Student: How does an antibody grip a site where greasy side chains lie among charged loops? The target is the FKBP-type PPIase domain of Coxiella burnetii trigger factor.

Target: DDRVIIDFEGTLDGKPFERGSAKDFQLELGSKRMIAGFEEGIEGMKPGESKALDITFPADYPSEDLAGKAAVFNITLQKVMAPELP

Starting Fv: VH: EVQLVESGGGLVKPGGSLRLSCAASGFIFVNDDMHWVRQTPEKRLEWVATIKHDGSETYFPDSVKGRFTISRDNAKNSLYLQMNSLRAEDTAVYYCARLDTNPLYNFEHYEDVWGQGTTVTVSS VL: DIVMTQTPLSLSVTPGQPASISCKSSQRLLDSYGLQNLNWYLQKPGQSPQLLIYYAKVRASGVPDRFSGSGSGTDFTLKISRVEAEDVGVYYCMQSFSTSYTFGGGTKVEIK

Folding the sequences together gives this model.
Amino acid sequence: DDRVIIDFEGTLDGKPFERGSAKDFQLELGSKRMIAGFEEGIEGMKPGESKALDITFPADYPSEDLAGKAAVFNITLQKVMAPELP
Amino acid sequence: EVQLVESGGGLVKPGGSLRLSCAASGFIFVNDDMHWVRQTPEKRLEWVATIKHDGSETYFPDSVKGRFTISRDNAKNSLYLQMNSLRAEDTAVYYCARLDTNPLYNFEHYEDVWGQGTTVTVSS
Amino acid sequence: DIVMTQTPLSLSVTPGQPASISCKSSQRLLDSYGLQNLNWYLQKPGQSPQLLIYYAKVRASGVPDRFSGSGSGTDFTLKISRVEAEDVGVYYCMQSFSTSYTFGGGTKVEIK
Repeated sequence: DDRVIIDFEGTLDGKPFERGSAKDFQLELGSKRMIAGFEEGIEGMKPGESKALDITFPADYPSEDLAGKAAVFNITLQKVMAPELP
Repeated sequence: EVQLVESGGGLVKPGGSLRLSCAASGFIFVNDDMHWVRQTPEKRLEWVATIKHDGSETYFPDSVKGRFTISRDNAKNSLYLQMNSLRAEDTAVYYCARLDTNPLYNFEHYEDVWGQGTTVTVSS
Repeated sequence: DIVMTQTPLSLSVTPGQPASISCKSSQRLLDSYGLQNLNWYLQKPGQSPQLLIYYAKVRASGVPDRFSGSGSGTDFTLKISRVEAEDVGVYYCMQSFSTSYTFGGGTKVEIK
């Protein structure tokens, strides 16, 4: 329900990958906009907190190279904001 | 109820200028790169501008480079296209669009977004 | 720029029959994720383009399963297993592999 502002950096096998990172990325919790595990891993974090999340790409991901593969996202929660109206 | 609404089209003489606007709603505008795409009277689709989510970089095809400028105001969820030195071949319907597929998005519910378009006619 | 060549330019199809549209790119569209950055759009009469297929093979939300996409590398195909009246319009492929996005020339699909 809340909107958060995060920084994140994703790695596969310890190596950064293209479009796997962002700064000041806004995410509405509950929207299910991101791949599974991403929002769930952020719940309960406090502003300023950093966390490493293990996220597995969905089994039905359209890339056979990535489907079912585990990535690590280093996430920093910058801010928590009230939900915006649609 | 993701929406993009373009405005600012019209009739202009060659050499003239127009500024197009695009109002975005229903998604987090600041996260996404934004684009302008035009459709010629012959129904060809031609990409004409990209701006990165934070405004840090812009890209244009050679056909409009130096004549068109793209900008965004993330506080107002708005995208703009400034078109200068207009030519007859710039006559088209101009669409505001979100075209990029982010590989980290949940693909089950992902869609590109196109506005309804605004018509620019460049004619003597 | 990556050139996108679409064939045929037009199709006239009896309702209920299949249709197939080819899109060939001047270079590979495979990215570092292993995804083919090729989309298919339908523009129905009087409407803006709407996404049908992304990543060459994934149907967008709400798209009927009679639409399917396939292909890899430089050769891509959109198939409609049974054309219906609502499928009339112009179909476009688009690559988003490079920062200079390009579209195919379009394929007009009509019912005969």

Tutor: It must cover nonpolar surface without stranding polar groups. Every structure here, and every gain, loss or tie, is computed rather than measured. Binder residues carry HC (heavy chain) or LC (light chain), and unmarked residues are the target's. Numbering is sequential along each chain.

Student: The first trial is HC Pro103Arg + Tyr105Phe + Asn106Leu. Originally, the proline meets Arg19 and Tyr61, the tyrosine touches Phe25, Arg33 and Met34, and the asparagine hydrogen-bonds to Lys32 and Arg33.

Tutor: It ranks higher and becomes the parent, the design that subsequent mutations build on. The pose shifts: HC Phe105 lies against Phe17, Arg19 and Leu66, while HC Leu106 settles among Phe8, Met34, Ile35, Phe38 and Phe73. HC Arg103 only grazes Arg19. Leucine plausibly suits that greasy pocket, though no mutation is isolated.

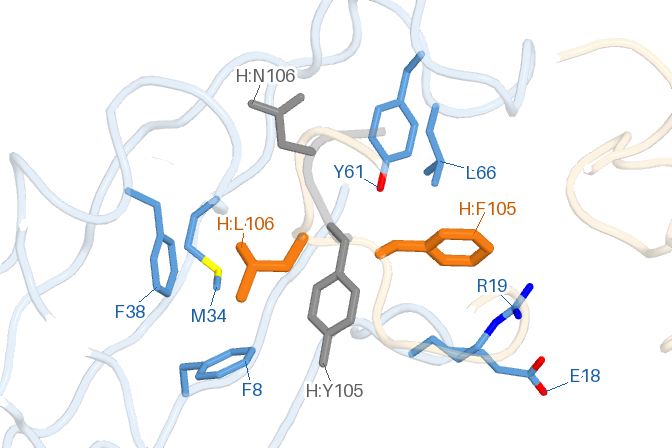
HC Asn106Leu + Tyr105Phe near Phe8 and Arg19, with the old binder overlaid on the new pose (old side chains gray, new orange, target blue). Here and below, any dashes link polar atoms that lie close in one sampled model; the text follows the consensus of the predictions, so the two can differ.

Student: What about HC Arg103Lys + LC Tyr33Phe + LC Leu35Glu? The arginine grazes Arg19, the tyrosine touches Phe17 and bonds to Glu18's backbone, and the leucine covers Pro62 and Ser63.

Tutor: That ranks lower. HC Lys103's backbone bonds to Arg19, and LC Glu35 forms a salt bridge with it, but these may not repay the lost hydroxyl bond and the packing against Phe17 and Pro62.

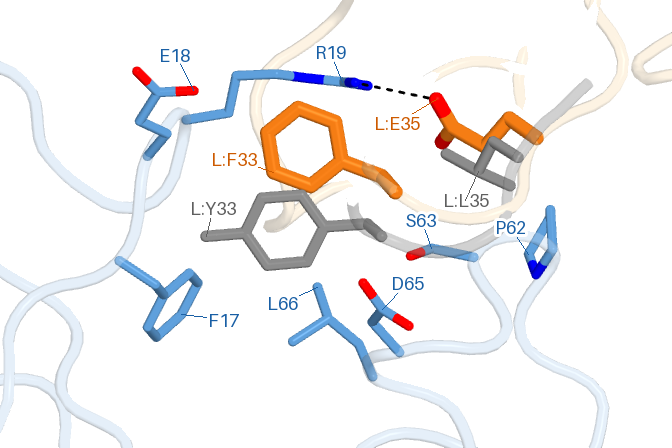
LC Tyr33Phe + Leu35Glu near Glu18, Arg19 and Pro62.

Student: And HC Asn31Leu + HC Leu106Asn + LC Tyr54Phe? The asparagine touches Phe25 and bonds to Gln26's backbone, the leucine fills the pocket, and the framework tyrosine has no stable contact.

Tutor: It is predicted to be very harmful, and no reliable pose emerges. A polar amide in the greasy pocket is a likely culprit.

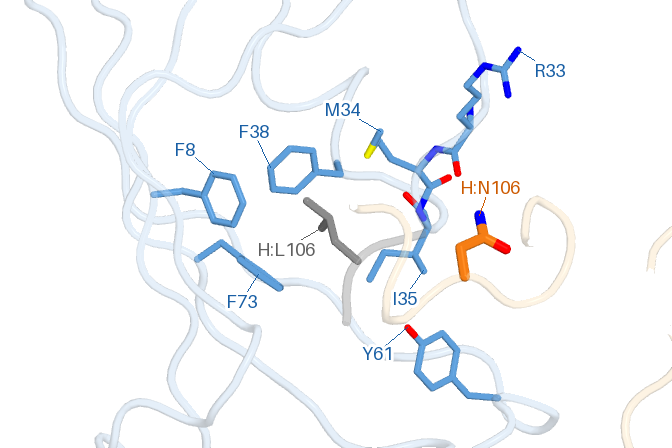
HC Leu106Asn, overlaid on the parent's pose, near Phe8, Phe38 and Phe73.

Student: HC Arg103His + LC Gly34Arg changes residues that merely brush Arg19 and Asp65, respectively. What happens?

Tutor: The design ranks lower. The histidine stays peripheral, while LC Arg34 pairs with Glu64 and Asp65. LC Tyr33 loses its backbone bond to Ser63, and salt bridges may compensate poorly when water competes.

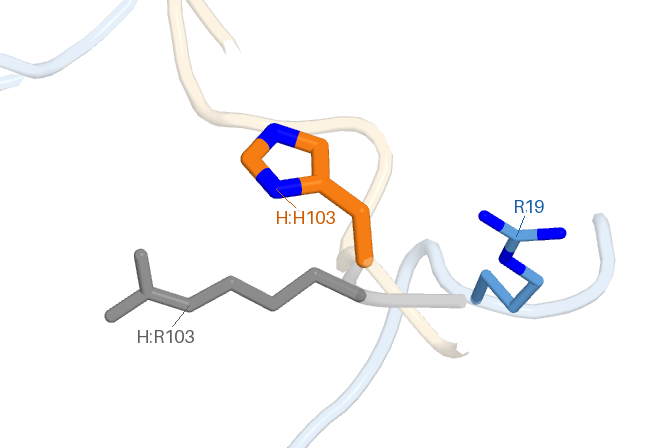
HC Arg103His beside Arg19.

Student: How about HC Phe105Asp + HC Glu108Met + LC Leu35Val? The ring touches Phe17, Arg19 and Leu66, the glutamate pairs backbones with Arg33, and the leucine covers Pro62 and Ser63.

Tutor: This ranks far lower. HC Met108 adds packing against Arg33, Met34 and Ile35, but HC Asp105 loses Phe17 and LC Val35 loses Pro62. Putting charge in the ring's place is probably costly.

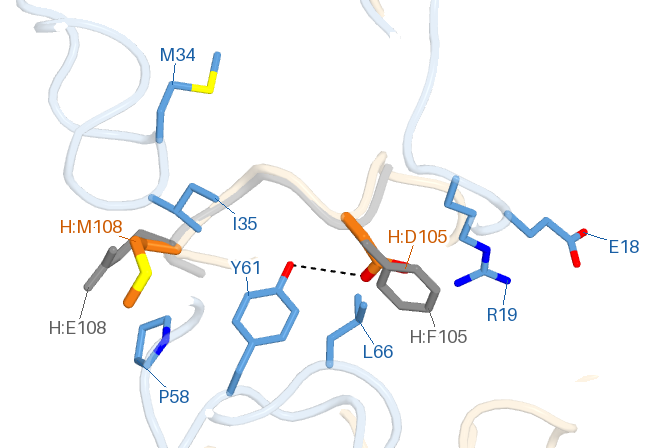
HC Phe105Asp + Glu108Met near Arg19, Met34 and Leu66.

Student: And HC Asn31Asp + HC Asn102Asp + LC Val58Tyr? In order, the old residues hold Phe25 and Gln26, skim Arg19, and touch Pro62.

Tutor: The prediction is strongly harmful. Those contacts persist, although HC Phe105 loses Phe17 and LC Tyr33's bond to Glu18 rearranges. The contacts don't explain so large a drop.

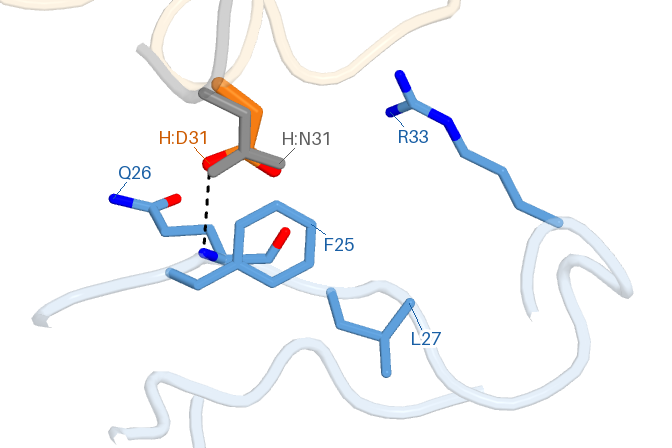
HC Asn31Asp beside Phe25 and Gln26.

Student: LC Tyr33Phe + Tyr55His replaces one tyrosine on Phe17 and Glu18 and another on Pro62. How does it fare?

Tutor: It ranks lower. LC Phe33 touches Arg19 but gives up Phe17 and the Glu18 bond, and LC His55 hardly reaches Pro62. Either mutation could be responsible.

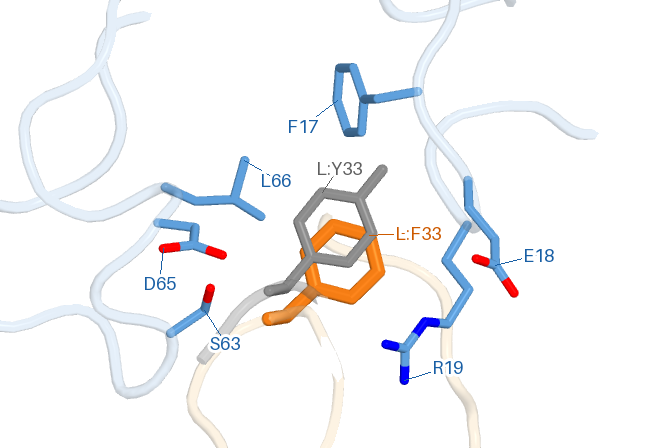
LC Tyr33Phe near Phe17, Glu18 and Arg19.

Student: What of HC Asn31Ser + LC Tyr55Glu, where the parent touches Phe25, Gln26 and Pro62?

Tutor: The pair ranks much lower. Serine keeps the Gln26 bond but stops packing against that residue, and glutamate finds no lasting partner. Reduced packing may be the cost.

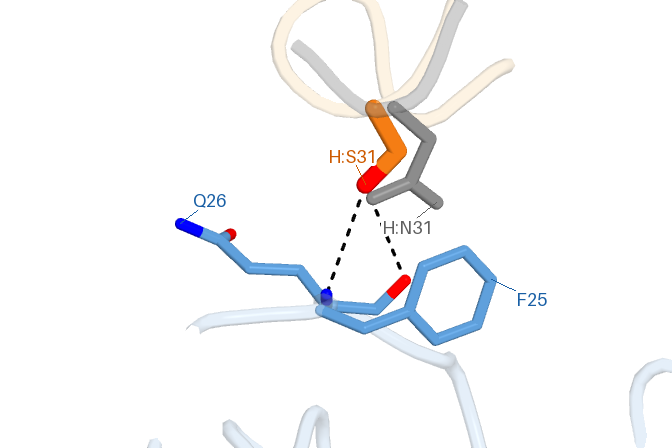
HC Asn31Ser beside Phe25 and Gln26.

Student: And HC Asn31Val + HC Leu106Arg + LC Asp31Trp? The asparagine bonds to Gln26, the leucine occupies the pocket, and the aspartate skims Arg19.

Tutor: That is predicted to be severely harmful, with no dependable placement on the target. Burying arginine's charge among phenylalanines would probably be expensive.

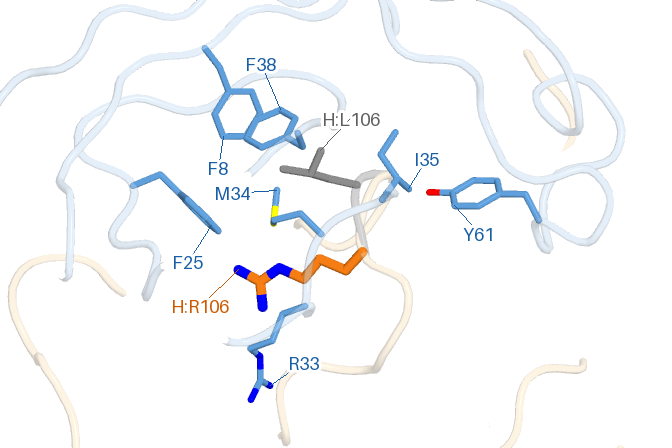
HC Leu106Arg near Phe8, Ile35 and Phe38.

Student: What about HC Asn31Ile + Asn102Asp + Phe107Met? The asparagines respectively bond to Gln26 and brush Arg19, while the ring spans Phe25, Arg33 and Met34.

Tutor: It ranks far lower. HC Ile31 still packs but lacks the hydrogen bond, HC Asp102 has no stable contact, and HC Met107 keeps only Met34. These losses may add up.

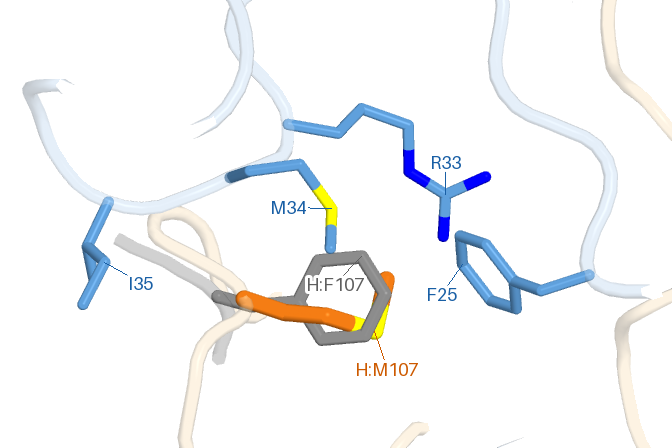
HC Phe107Met near Phe25, Arg33 and Met34.

Student: And HC Leu104Gly + HC Tyr110Arg + LC Tyr33Asp? The leucine touches Arg19 and Phe25, and the tyrosines bond to Tyr61 and Glu18, respectively.

Tutor: This set is predicted to be harmful. Glycine sheds the packing and arginine loses Tyr61. LC Asp33 pairs with Arg19 but sits near Glu18, which probably repels it.

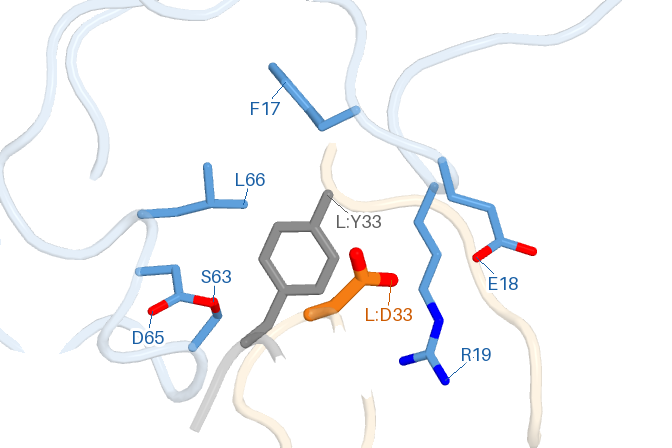
LC Tyr33Asp near Glu18 and Arg19.

Student: How does HC Glu108Val + His109Asn + Tyr110Gln do? The glutamate pairs backbones with Arg33, the histidine has no regular partner, and the tyrosine bonds to Tyr61.

Tutor: It is predicted to be helpful and becomes the parent. HC Val108 keeps the backbone bond and rests against Arg33, Met34 and Ile35, while the other two make no lasting contact. HC Phe105 gains Glu18 and Tyr61. Added nonpolar packing plausibly helps, but the credit belongs to the set.

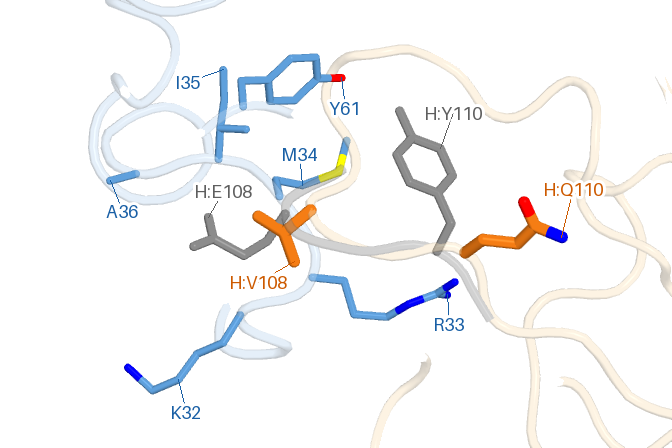
HC Glu108Val + Tyr110Gln near Arg33, Ile35 and Tyr61.

Student: And HC Ile28Val + HC Asn31Leu + LC Ser32Asn? The isoleucine touches Arg3, Gln26 and Leu27, the asparagine holds Phe25 and Gln26, and the serine grazes Asp65.

Tutor: The result ranks lower. HC Val28 meets Glu28 instead, HC Leu31 loses the hydrogen bond and close packing, and LC Asn32 still grazes Asp65. The first HC binding loop seems to loosen.

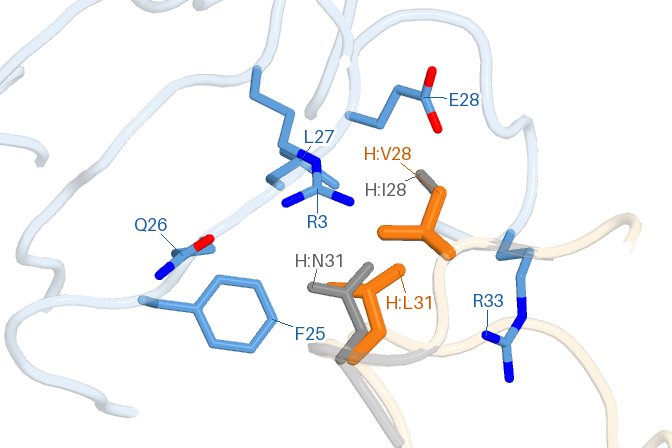
HC Ile28Val + Asn31Leu near Arg3, Gln26 and Glu28, with the old binder overlaid on the new pose.

Student: What about HC Leu106Ile + LC Leu35Trp + LC Tyr55Glu? The first leucine fills the pocket, the second covers Pro62 and Ser63, and the tyrosine meets Arg19 and Pro62.

Tutor: It is predicted to be harmless, ranking about level, so the parent stays. Isoleucine retains the pocket's phenylalanines, tryptophan reaches Asp65 and Leu66, and glutamate bonds with Arg19 and Ser63. Gains may offset losses.

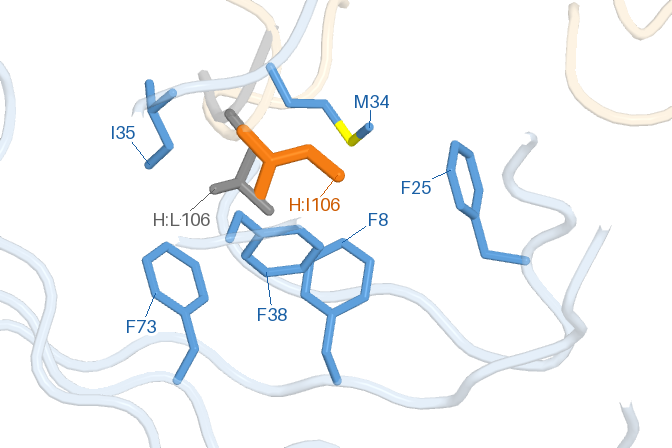
HC Leu106Ile among Phe8, Phe38 and Phe73.

Student: And HC Asp32Ser + Phe107Glu? The aspartate has no stable contact, and the ring spans Phe25, Arg33 and Met34.

Tutor: This ranks higher and becomes the parent. HC Ser32 stays unengaged and HC Glu107 touches only Met34. HC Leu104 gains Ala22, while HC Arg103 trades a like-charge neighbor, Arg33, for Arg19. The contacts offer no clear explanation.

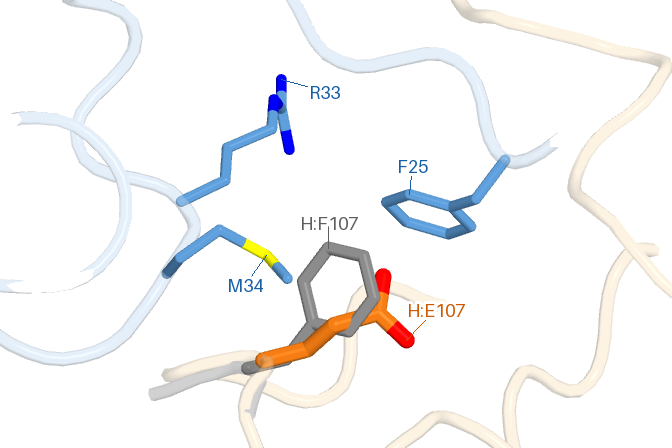
HC Phe107Glu near Phe25, Arg33 and Met34.

Student: How about HC Asn31Gln + HC Phe105Val + LC Leu35Tyr? The asparagine holds Phe25 and Gln26, the ring contacts Phe17, Glu18, Arg19, Phe57, Tyr61 and Leu66, and the leucine covers Pro62 and Ser63.

Tutor: It ranks lower. Glutamine and tyrosine preserve their contacts. HC Val105 keeps its backbone bonds but no longer packs against Glu18, Phe57 or Tyr61, suggesting it is too small.

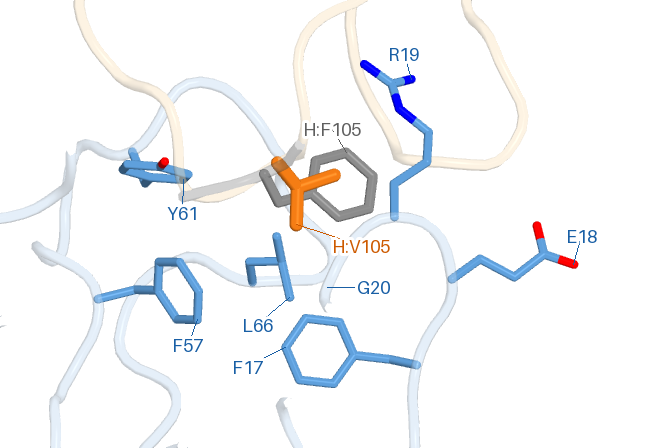
HC Phe105Val near Phe17, Phe57 and Tyr61.

Student: And HC Leu104Asn + HC Leu106Pro + LC Tyr33Glu? The first leucine touches Arg19, Ala22 and Phe25, the second fills the pocket, and the tyrosine meets Phe17, Glu18, Ser63 and Leu66.

Tutor: Together they rank far lower. Proline keeps the pocket contacts, but HC Asn104 touches only Phe8, and LC Glu33 loses the hydrogen bonds and sits against Glu18. Lost packing and repulsion probably contribute.

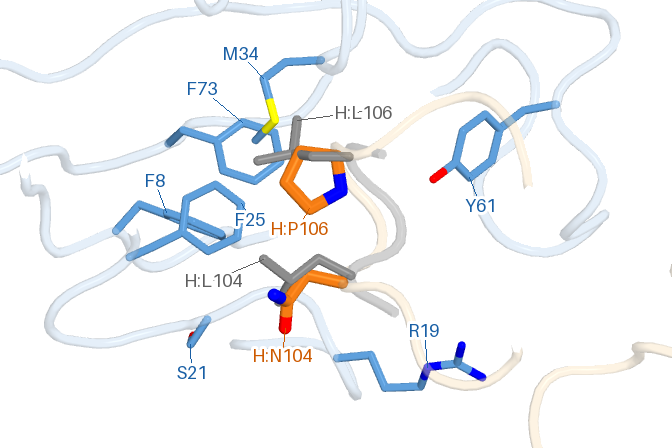
HC Leu106Pro + Leu104Asn near Phe8, Phe25 and Phe73.

Student: Which design is best overall?

Tutor: The one carrying HC Asp32Ser + Pro103Arg + Tyr105Phe + Asn106Leu + Phe107Glu + Glu108Val + His109Asn + Tyr110Gln, with LC unchanged. It ranks far higher than the start, with a confidently predicted interface.

Its sequence: VH: EVQLVESGGGLVKPGGSLRLSCAASGFIFVNSDMHWVRQTPEKRLEWVATIKHDGSETYFPDSVKGRFTISRDNAKNSLYLQMNSLRAEDTAVYYCARLDTNRLFLEVNQEDVWGQGTTVTVSS VL: DIVMTQTPLSLSVTPGQPASISCKSSQRLLDSYGLQNLNWYLQKPGQSPQLLIYYAKVRASGVPDRFSGSGSGTDFTLKISRVEAEDVGVYYCMQSFSTSYTFGGGTKVEIK

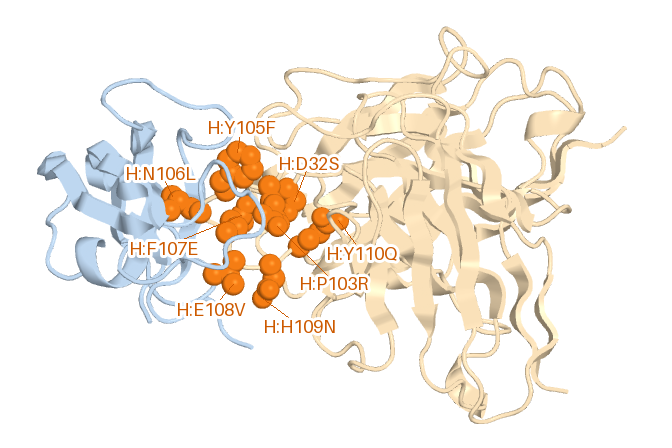
The final complex, with the target pale blue, the binder pale orange and changed side chains as orange spheres.

Student: What does this target want from a binder?

Tutor: The predictions favor a nonpolar core in the third HC binding loop: leucine at HC 104, an aromatic ring at HC 105, leucine or perhaps isoleucine in the pocket at HC 106, and valine at HC 108. Backbone bonds to Arg19, Arg33, Ile35 and Tyr61 fasten this loop.

On the flanks, they favor HC Asn31 and LC Tyr33, which both pack and hydrogen-bond to target backbone. Every trial replacing either ranks lower, though always alongside other mutations. They disfavor polar or charged residues at HC 105 and HC 106, acids beside Glu18, and giving up those flanking bonds for salt bridges.